# Nanobody substitutions against an anti-sigma factor antagonist

The target is an anti-sigma factor antagonist from Nitrospirota.

Target sequence: MQITERRIGQSIILDLTGELSYANRTTFKAAVERSKRAGCRHLILNMQGVRFLDSSALGTLALLAQSFPAAQGMVSLLNPQSYVKEIITLANLHQILPVYNSEQDALAGSRLPAAG

Starting nanobody, numbered sequentially along the chain: DVQLVESGGGLVQAGGSLRLSCAASGFTFSNYWMYWGRQAPGKGREWVSFINKDGSFTAYASSVKGRFTISRDNAKNTLYLQMNNLKPEDTALYYCAKMDFESLSFEHDSWGQGTQVTVSS

In silico complex, binder last:
């Protein structure tokens, strides 16, 4: 797993490459925690380079989406492969884990979660 | 113990077909989504296809869509992958896996040892 962090205004984009899985969960979680400490309002996970994702990664994404306080912002996915989009929809996670197909739309999608 | 045993791999010429099978035991097969993954030598793992509990929903990586068909027989606890019009880039170790995202498991998925598919030009 390779992770590149980009800061754009109040947003941080994590460019993920390779697999998002149980085996690399610590590396991913550390990048998320650095983003939270940096005060990012919008954490965007660029999934374009993710070719493999397992059940533990889906669970981690669901908890991440739920762990952002409404006042601090949101987390969203950018350019996941089609099967990931289908899993998110079928698991009914799209309401708390928005999916965008362009970086411009992800950056523009700064609305607070429904509970906020 | 969860056991997943893949079979049906082998050497095939480009344009050929293979049917992979995955025999499952040690869990209630019909309660889980299943997937096929593959790993080529020196490369990372890649999703190939997945199927929901009753087979009503399937999805495919773009590189295999239209050529591969995933299916399952819940009465026989068996997962299948029909692979048609095989290409050299399909050469990989193919494995099946039990998917459990609905329980939000934080453990790795259970997967088999894999079956080798080698596609010659």
């Amino acid at each position: 797993m390779q992770i590149t962090e980009r800061r754009i205004g109040q947003s941080i984009i994590l460019d993920l490459t390779g697999e998002l899985s149980y085996a690399n969960r610590t590396t991913f979680k550390a990048a998320v925690e650095r983003s939270k400490r940096a005060g990012c309002r919008h954490l965007i996970l660029n999934m374009q380079g993710v070719r493999f994702l397992d059940s533990s990664a889906l669970g981690t994404l669901a908890l991440l989406a739920q762990s952002f306080p409404a006042a601090q912002g949101m987390v969203s996915l950018l350019n996941p492969q089609s099967y990931v989009k289908e899993i998110i929809t079928l698991a009914n996670l799209h309401q708390i884990l928005p999916v965008y197909n362009s970086e411009q739309d992800a950056l523009a999608g700064s609305r607070l979660p429904a509970a906020g | 113990d969860v056991q997943l045993v893949e079979s049906g791999g082998g050497l095939v010429q480009a344009g050929g077909s293979l049917r992979l099978s995955c025999a499952a035991s040690g869990f209630t097969f019909s309660n889980y989504w299943m997937y096929w993954g593959r790993q080529a030598p020196g490369k990372g793992r890649e999703w190939v296809s997945f199927i929901n509990k009753d087979g009503s929903f399937t999805a495919y990586a773009s590189s295999v869509k239209g050529r591969f068909t995933i299916s399952r027989d819940n009465a026989k606890n068996t997962l299948y992958l029909q692979m048609n019009n095989l290409k050299p880039e399909d050469t990989a170790l193919y494995y099946c896996a039990k998917m459990d995202f609905e329980s939000l498991s934080f453990e790795h998925d259970s997967w088999g040892q894999g079956t080798q598919v080698t596609v010659s030009s």

All structures here are predicted, and every binding outcome is computed from them rather than measured.

## CDR3 and CDR2

The first candidate makes three CDR3 substitutions, D100I/F101M/E107D, in a starting nanobody that has no reliable placement on the target. The mutations compromise predicted affinity. The variant also lacks a dependable pose, so contacts cannot explain the decline.

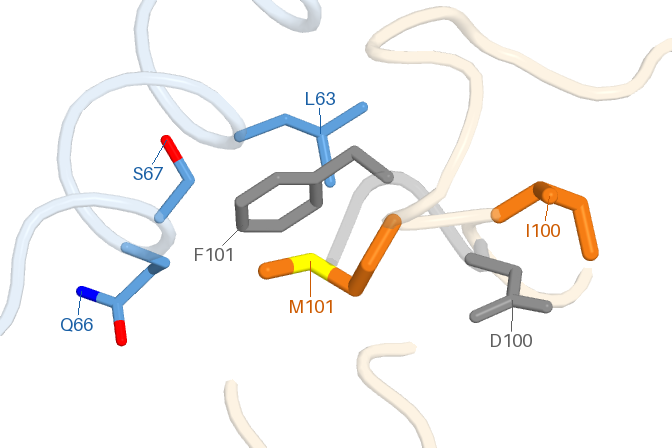
D100I and F101M near target Leu63, Gln66 and Ser67, with the old binder laid onto the new pose (old side chains gray, new ones orange, target residues blue). In every panel, a dashed line is a polar contact in that particular model; the discussion ignores those that don't recur across predictions.

T58N/E107M/D109T alters CDR2 and removes two CDR3 acids from the starting design, again with no established contacts. With these in place, predicted binding falls. Placement remains uncertain, and the starting design stays the baseline.

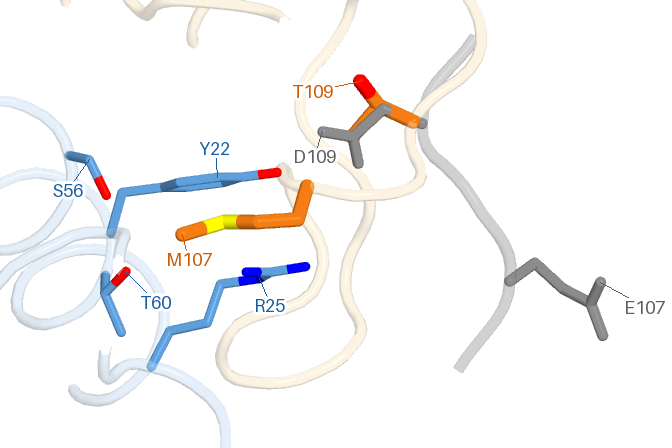
E107M and D109T near target Tyr22, Arg25 and Ser56, with the old binder laid onto the new pose.

F57H/M99F/H108N changes the same two unplaced loops. For this variant, predicted affinity improves, and it becomes the baseline. A defined pose emerges, with Phe99 against target Asp54, Ser55, Leu58 and Ile87. His57 hydrogen-bonds to target Glu86 and rests on Leu90, while Asn108 meets target Tyr22. The Phe99 ring plausibly anchors the loop in a partly hydrophobic patch, although its effect is not isolated.

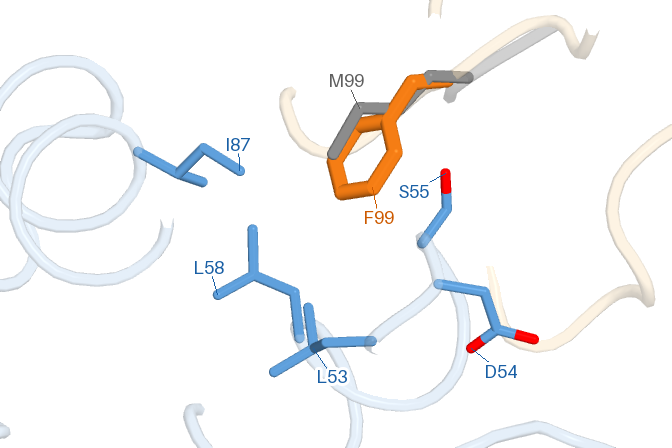
M99F among target Leu53, Asp54, Ser55, Leu58 and Ile87.

A59V/F99M/D109H replaces that ring, along with Ala59, which touches target Tyr83, and Asp109, which hydrogen-bonds to the side chain and backbone of target Ser55. The mutations severely compromise modelled affinity. No reliable pose remains, perhaps because the ring and the hydrogen-bonding carboxylate disappear together.

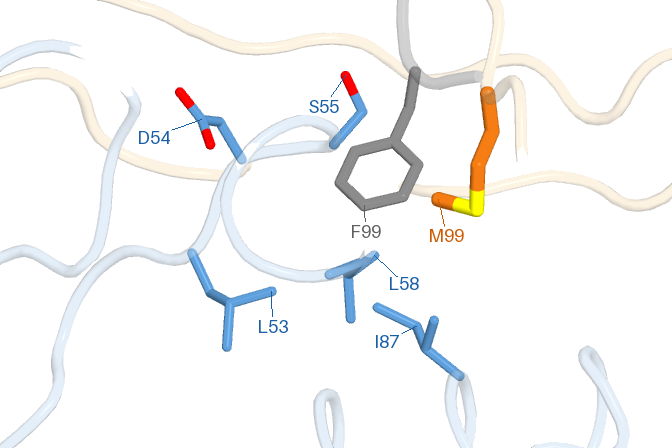
F99M beside target Leu53, Asp54, Ser55, Leu58 and Ile87.

## Hydrophobic contacts across the three loops

W33M/H57N/N108L changes Trp33 and His57, both on target Leu90, and Asn108, on target Tyr22. With these in place, predicted binding falls sharply. The nanobody can no longer be placed with confidence; reduced cover over target Leu90 is one possible cause.

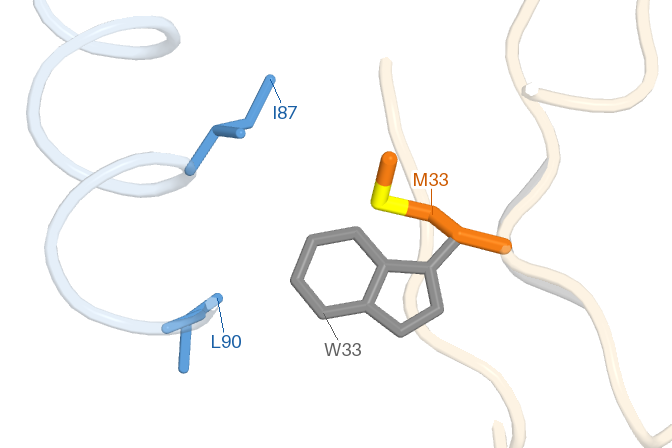
W33M near target Ile87 and Leu90, with the variant laid onto the earlier pose.

W33V/F106Y/E107Q again replaces Trp33, together with Phe106, which lies on target Gly59 and Leu63, and Glu107, which grazes target Tyr22 and Ser56. For this variant, computed affinity holds steady, and the baseline is retained. All three new residues make only glancing contact, and binder His57 and Leu104 lose packing on target Leu90 and Ala62, respectively. The contacts do not explain why these losses are tolerated.

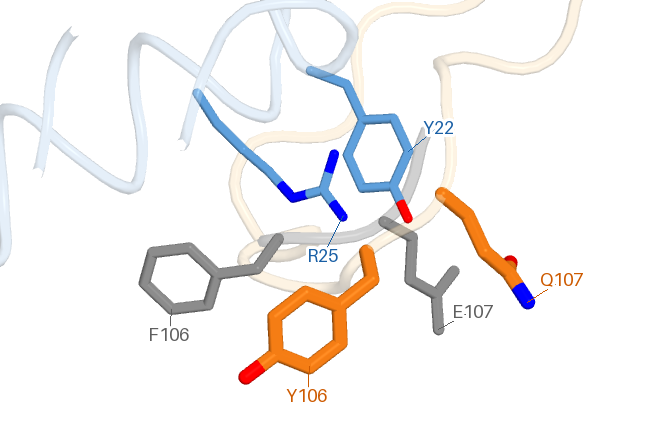
F106Y and E107Q near target Tyr22 and Arg25, with the old binder laid onto the new pose.

F99M/F101L/L104F replaces Phe99 along with Phe101, on target Leu58 and Ala91, and Leu104, on target Gly59 and Ala62. The mutations spare predicted affinity but are not carried forward. Met99 and Leu101 only brush the target, whereas Phe104 packs against target Leu58, Gly59, Ala91 and Leu93. The new ring may compensate for the two removed.

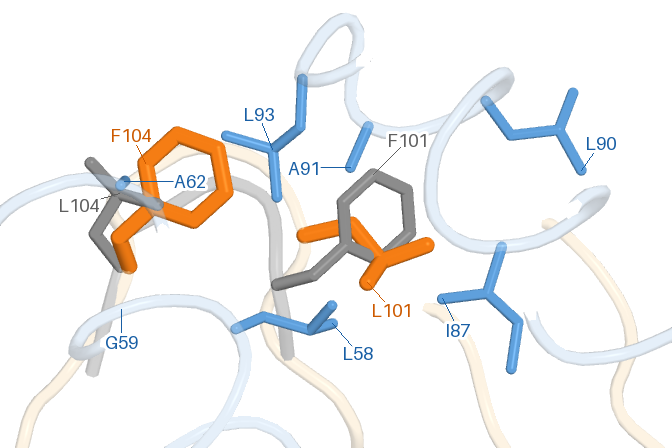
F101L and L104F among target Leu58, Gly59, Ile87, Ala91 and Leu93.

Y35L/F99H/L104S replaces Tyr35, which rests on target Phe52, and puts polar residues at the binder's packing positions 99 and 104. With these in place, expected binding falls steeply. The pose becomes uncertain, consistent with a hydrophobic target surface losing several suitable partners.

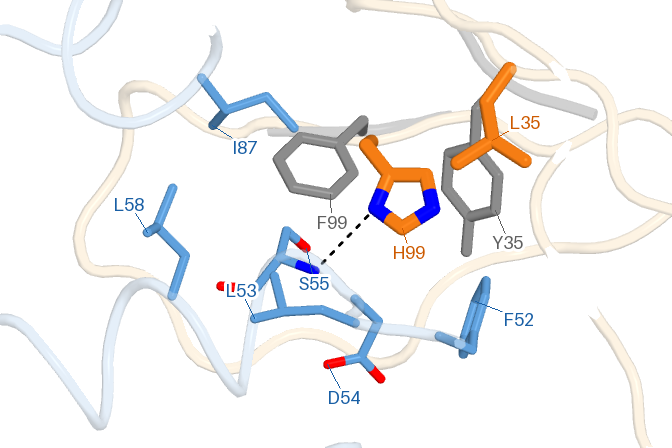
Y35L and F99H near target Phe52, Leu53, Leu58 and Ile87.

H57L/T58K/F99M removes the Phe99 ring and two neighbors of target Glu86: the hydrogen-bonded His57 and the lightly touching Thr58. For this variant, predicted affinity declines greatly. No dependable pose is found, possibly because Met99 here has no added ring at position 104 to support it.

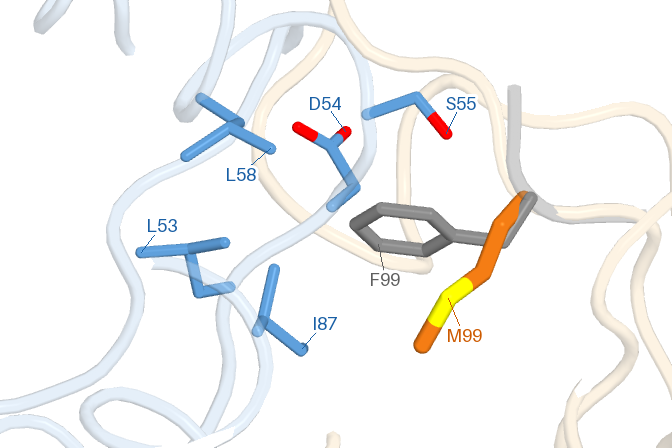
F99M near target Asp54, Ser55, Leu58 and Ile87, with the variant laid onto the earlier pose.

W33F/F101L/L104Y changes Trp33 on target Leu90, Phe101 on target Leu58 and Ala91, and Leu104 on target Gly59 and Ala62. The mutations boost predicted affinity, and all three enter the baseline. Phe33 keeps the contact with target Leu90, Leu101 meets target Leu90 and Ala91, and Tyr104 reaches target Leu63. With Phe99 retained, smaller hydrophobic residues at 33 and 101 may fit the helix more comfortably.

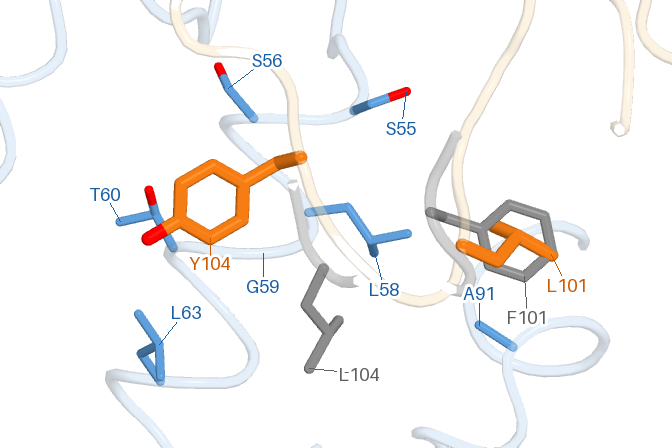
F101L and L104Y near target Leu58, Gly59, Leu63 and Ala91.

F33I/Y35D/F50W alters Phe33 on target Leu90, Tyr35 on target Phe52, and Phe50 on target Ile87 and Leu90. With these in place, modelled binding falls heavily, and the pose is no longer defined. A carboxylate is probably a poor partner for target Phe52, and Trp50 may crowd the interface.

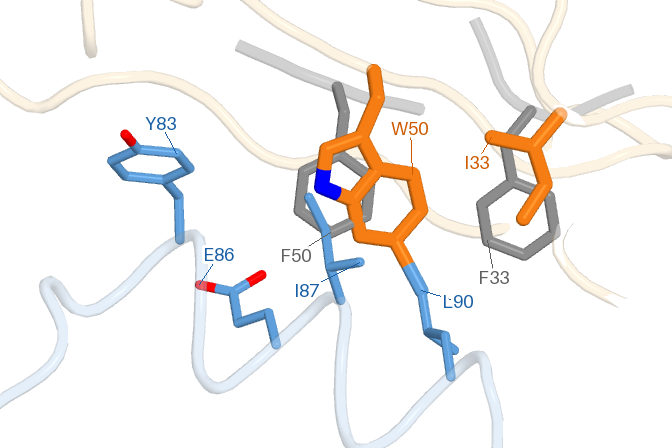
F33I and F50W near target Tyr83, Glu86, Ile87 and Leu90.

Y35R/F50M/S105P changes the same Tyr35 and Phe50 contacts, plus Ser105, which skims target Ser55 and Ser56. For this variant, predicted affinity declines sharply, with no trustworthy pose. Either charge at binder position 35 may suit target Phe52 poorly, though proline could also distort CDR3.

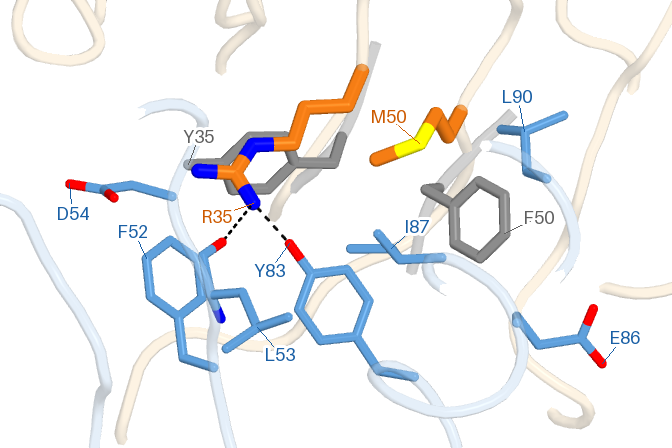
Y35R and F50M near target Phe52, Asp54, Tyr83 and Ile87.

## The CDR2 edge and the region around target Ser55

H57I/E102S/Y104N replaces His57, which contacts target Glu86 and Leu90, Glu102, which has no consistent partner, and Tyr104, on target Leu63. The mutations boost computed affinity and form the new baseline. Ile57 only grazes target Glu86 and Leu90, and Ser102 and Asn104 make no lasting contact. Binder Ala59 gains packing on target Tyr83, while Trp111 loses it on target Phe52. These contacts do not clearly explain the gain, but the His57 hydrogen bond appears dispensable.

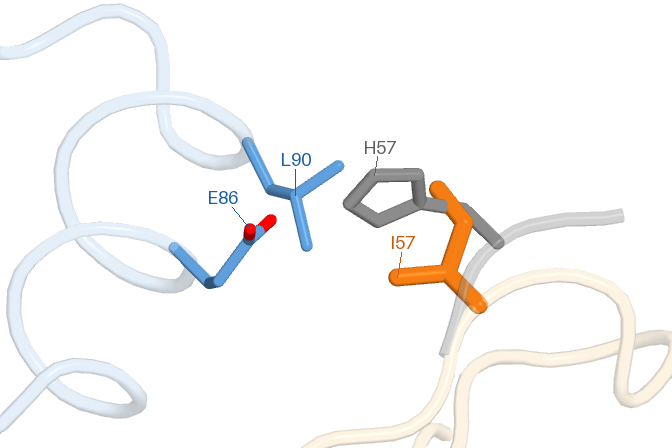
H57I beside target Glu86 and Leu90.

A59Y/D100L/D109A enlarges Ala59, on target Tyr83, and replaces two residues hydrogen-bonded to target Ser55: Asp109 and, through its backbone, Asp100. With these in place, predicted binding falls steeply, and placement becomes unreliable. Ala109 removes a like charge near target Asp54, but the lost hydrogen bonds may matter more. Tyr59 may also be too bulky.

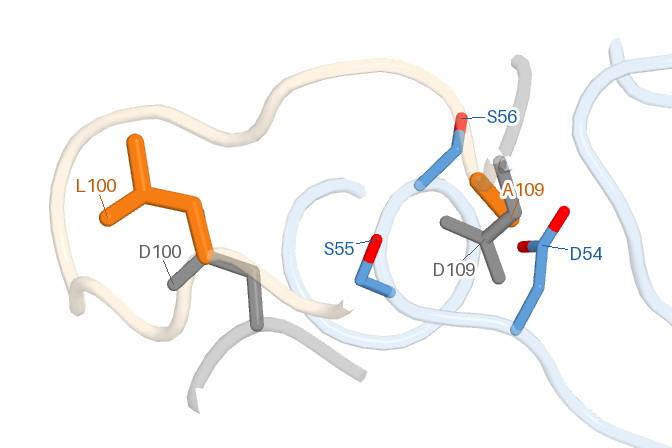
D100L and D109A near target Asp54, Ser55 and Ser56.

F99M/N104L/N108H restores three starting residues. In the baseline, Phe99 spans target Leu53, Asp54, Ser55, Leu58 and Ile87, Asn104 has no steady partner, and Asn108 touches target Tyr22. For this variant, expected affinity declines greatly. His108 keeps the contact with target Tyr22 and Leu104 regains target Gly59 and Ala62, but Met99 reaches only target Asp54 and Ser55, and Ser105 loses its packing on target Ser55. The missing hydrophobic contacts at position 99 are the likeliest cause.

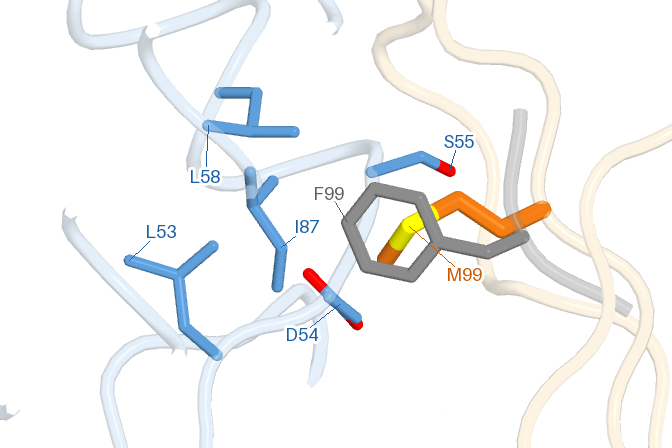
F99M among target Leu53, Asp54, Ser55, Leu58 and Ile87.

## The framework face and neighboring loops

F50G/N104Y/F106Y changes Phe50 on target Ile87 and Leu90, the unengaged Asn104, and Phe106 on target Gly59 and Leu63. The mutations greatly boost predicted affinity and are carried forward. Neither Gly50 nor Tyr104 makes steady contact, and Tyr106 stays on target Leu63. Elsewhere, Trp47 gains packing on target Ile87, Ala59 meets target Glu86, and the Ser62 backbone hydrogen-bonds to target Gln81. Removing the ring at 50 may let the framework settle closer, although no candidate tests F50G alone.

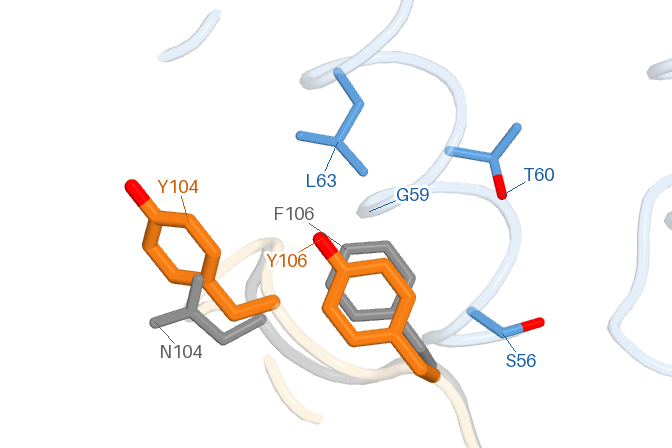
N104Y and F106Y near target Ser56, Gly59, Thr60 and Leu63.

F33L/E107D/N108D replaces Phe33 on target Leu90, Asn108 on target Tyr22, and Glu107, which brushes target Tyr22 and Ser56. With these in place, modelled binding falls sharply. Leu33 packs against target Ile87 and Leu90, but Asp108 disengages and the pose shifts. Framework Arg45 and Glu46 lose their salt bridges to target Glu19 and Arg51, respectively, which probably outweighs new contacts from binder Met34 and Trp47.

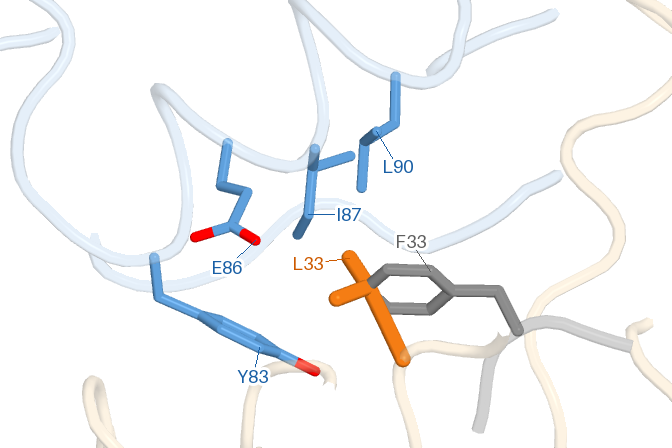
F33L near target Tyr83, Glu86, Ile87 and Leu90.

F33L/I57M/E107I changes Phe33 and Ile57, both now against target Leu90, and the peripheral Glu107. For this variant, predicted affinity declines steeply. Leu33 meets target Leu90 and Ala91, while Met57 and Ile107 touch only lightly. The pose shifts, adding a salt bridge from Lys65 to target Glu86 but breaking the one from Glu46 to target Arg51. Ala59 and Ser62 also lose their contacts with target Tyr83 and Gln81. Both Leu33 variants move, suggesting that Phe33 helps hold the orientation.

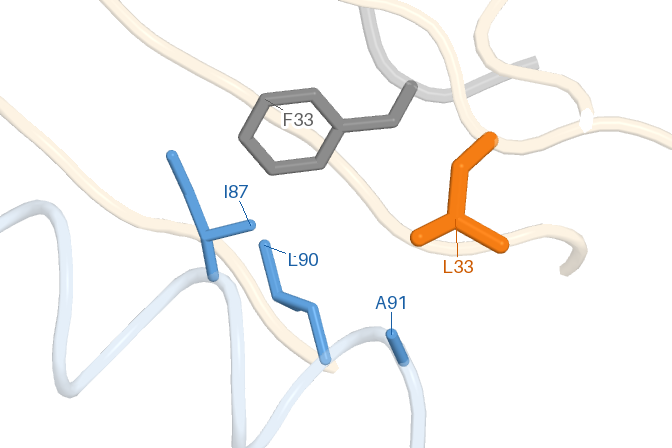
F33L beside target Ile87, Leu90 and Ala91.

Y35P/S103N/E107V replaces Tyr35 on target Phe52, Glu107 at the periphery, and Ser103, which skims target Gly59, Ala62 and Leu93. The mutations severely compromise computed affinity. Pro35 and Asn103 have no consistent partners, and Val107 remains marginal. Despite some gains elsewhere, the binder loses its Glu46 salt bridge and the backbone hydrogen bonds from Ser62 and Asp100. Proline may disturb the strand as well as removing the aromatic contact.

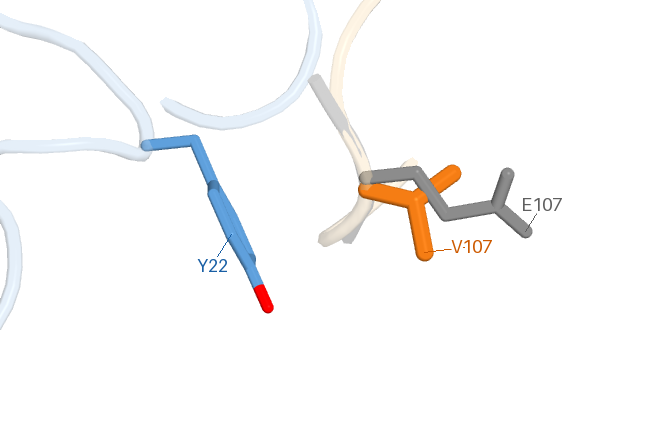
E107V near target Tyr22.

## The complete interface

The best design is the baseline established by F50G/N104Y/F106Y. It carries W33F/F50G/F57I/M99F/F101L/E102S/L104Y/F106Y/H108N relative to the start and is predicted to bind far better, with a confidently modelled interface.

Final sequence: DVQLVESGGGLVQAGGSLRLSCAASGFTFSNYFMYWGRQAPGKGREWVSGINKDGSITAYASSVKGRFTISRDNAKNTLYLQMNNLKPEDTALYYCAKFDLSSYSYENDSWGQGTQVTVSS

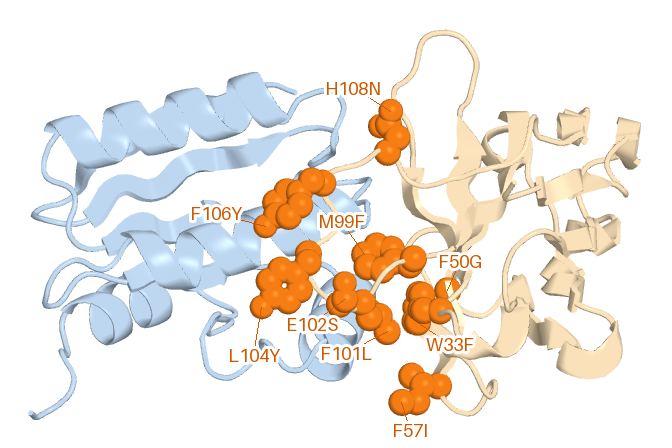
The final complex, with the target pale blue, the binder pale orange and side chains that differ from the start as orange spheres.

Because substitutions come in groups, preferences at single positions are inferences. In CDR3, the predictions favor Phe99 against target Leu53, Leu58 and Ile87; methionine is tolerated only alongside F101L/L104F. They also favor Asp109 and the Asp100 backbone as hydrogen-bonding partners for target Ser55, Asn108 beside target Tyr22, and an aromatic residue at 106 on target Leu63. Binder position 104 accepts varied side chains.

Across the other contacts, the predictions favor aromatic Tyr35 on target Phe52 and hydrophobic Phe33, Ile57 and Leu101 around target Leu90. Small residues at 50 and 59 appear to leave room for framework Trp47 against target Tyr83 and Ile87, while Arg45 and Glu46 pair with target Glu19 and Arg51. The predictions disfavor charge or proline at binder position 35, leucine at 33, added bulk at 50 or 59, loss of Asp109, and changes that gain local packing at the expense of the framework salt bridges.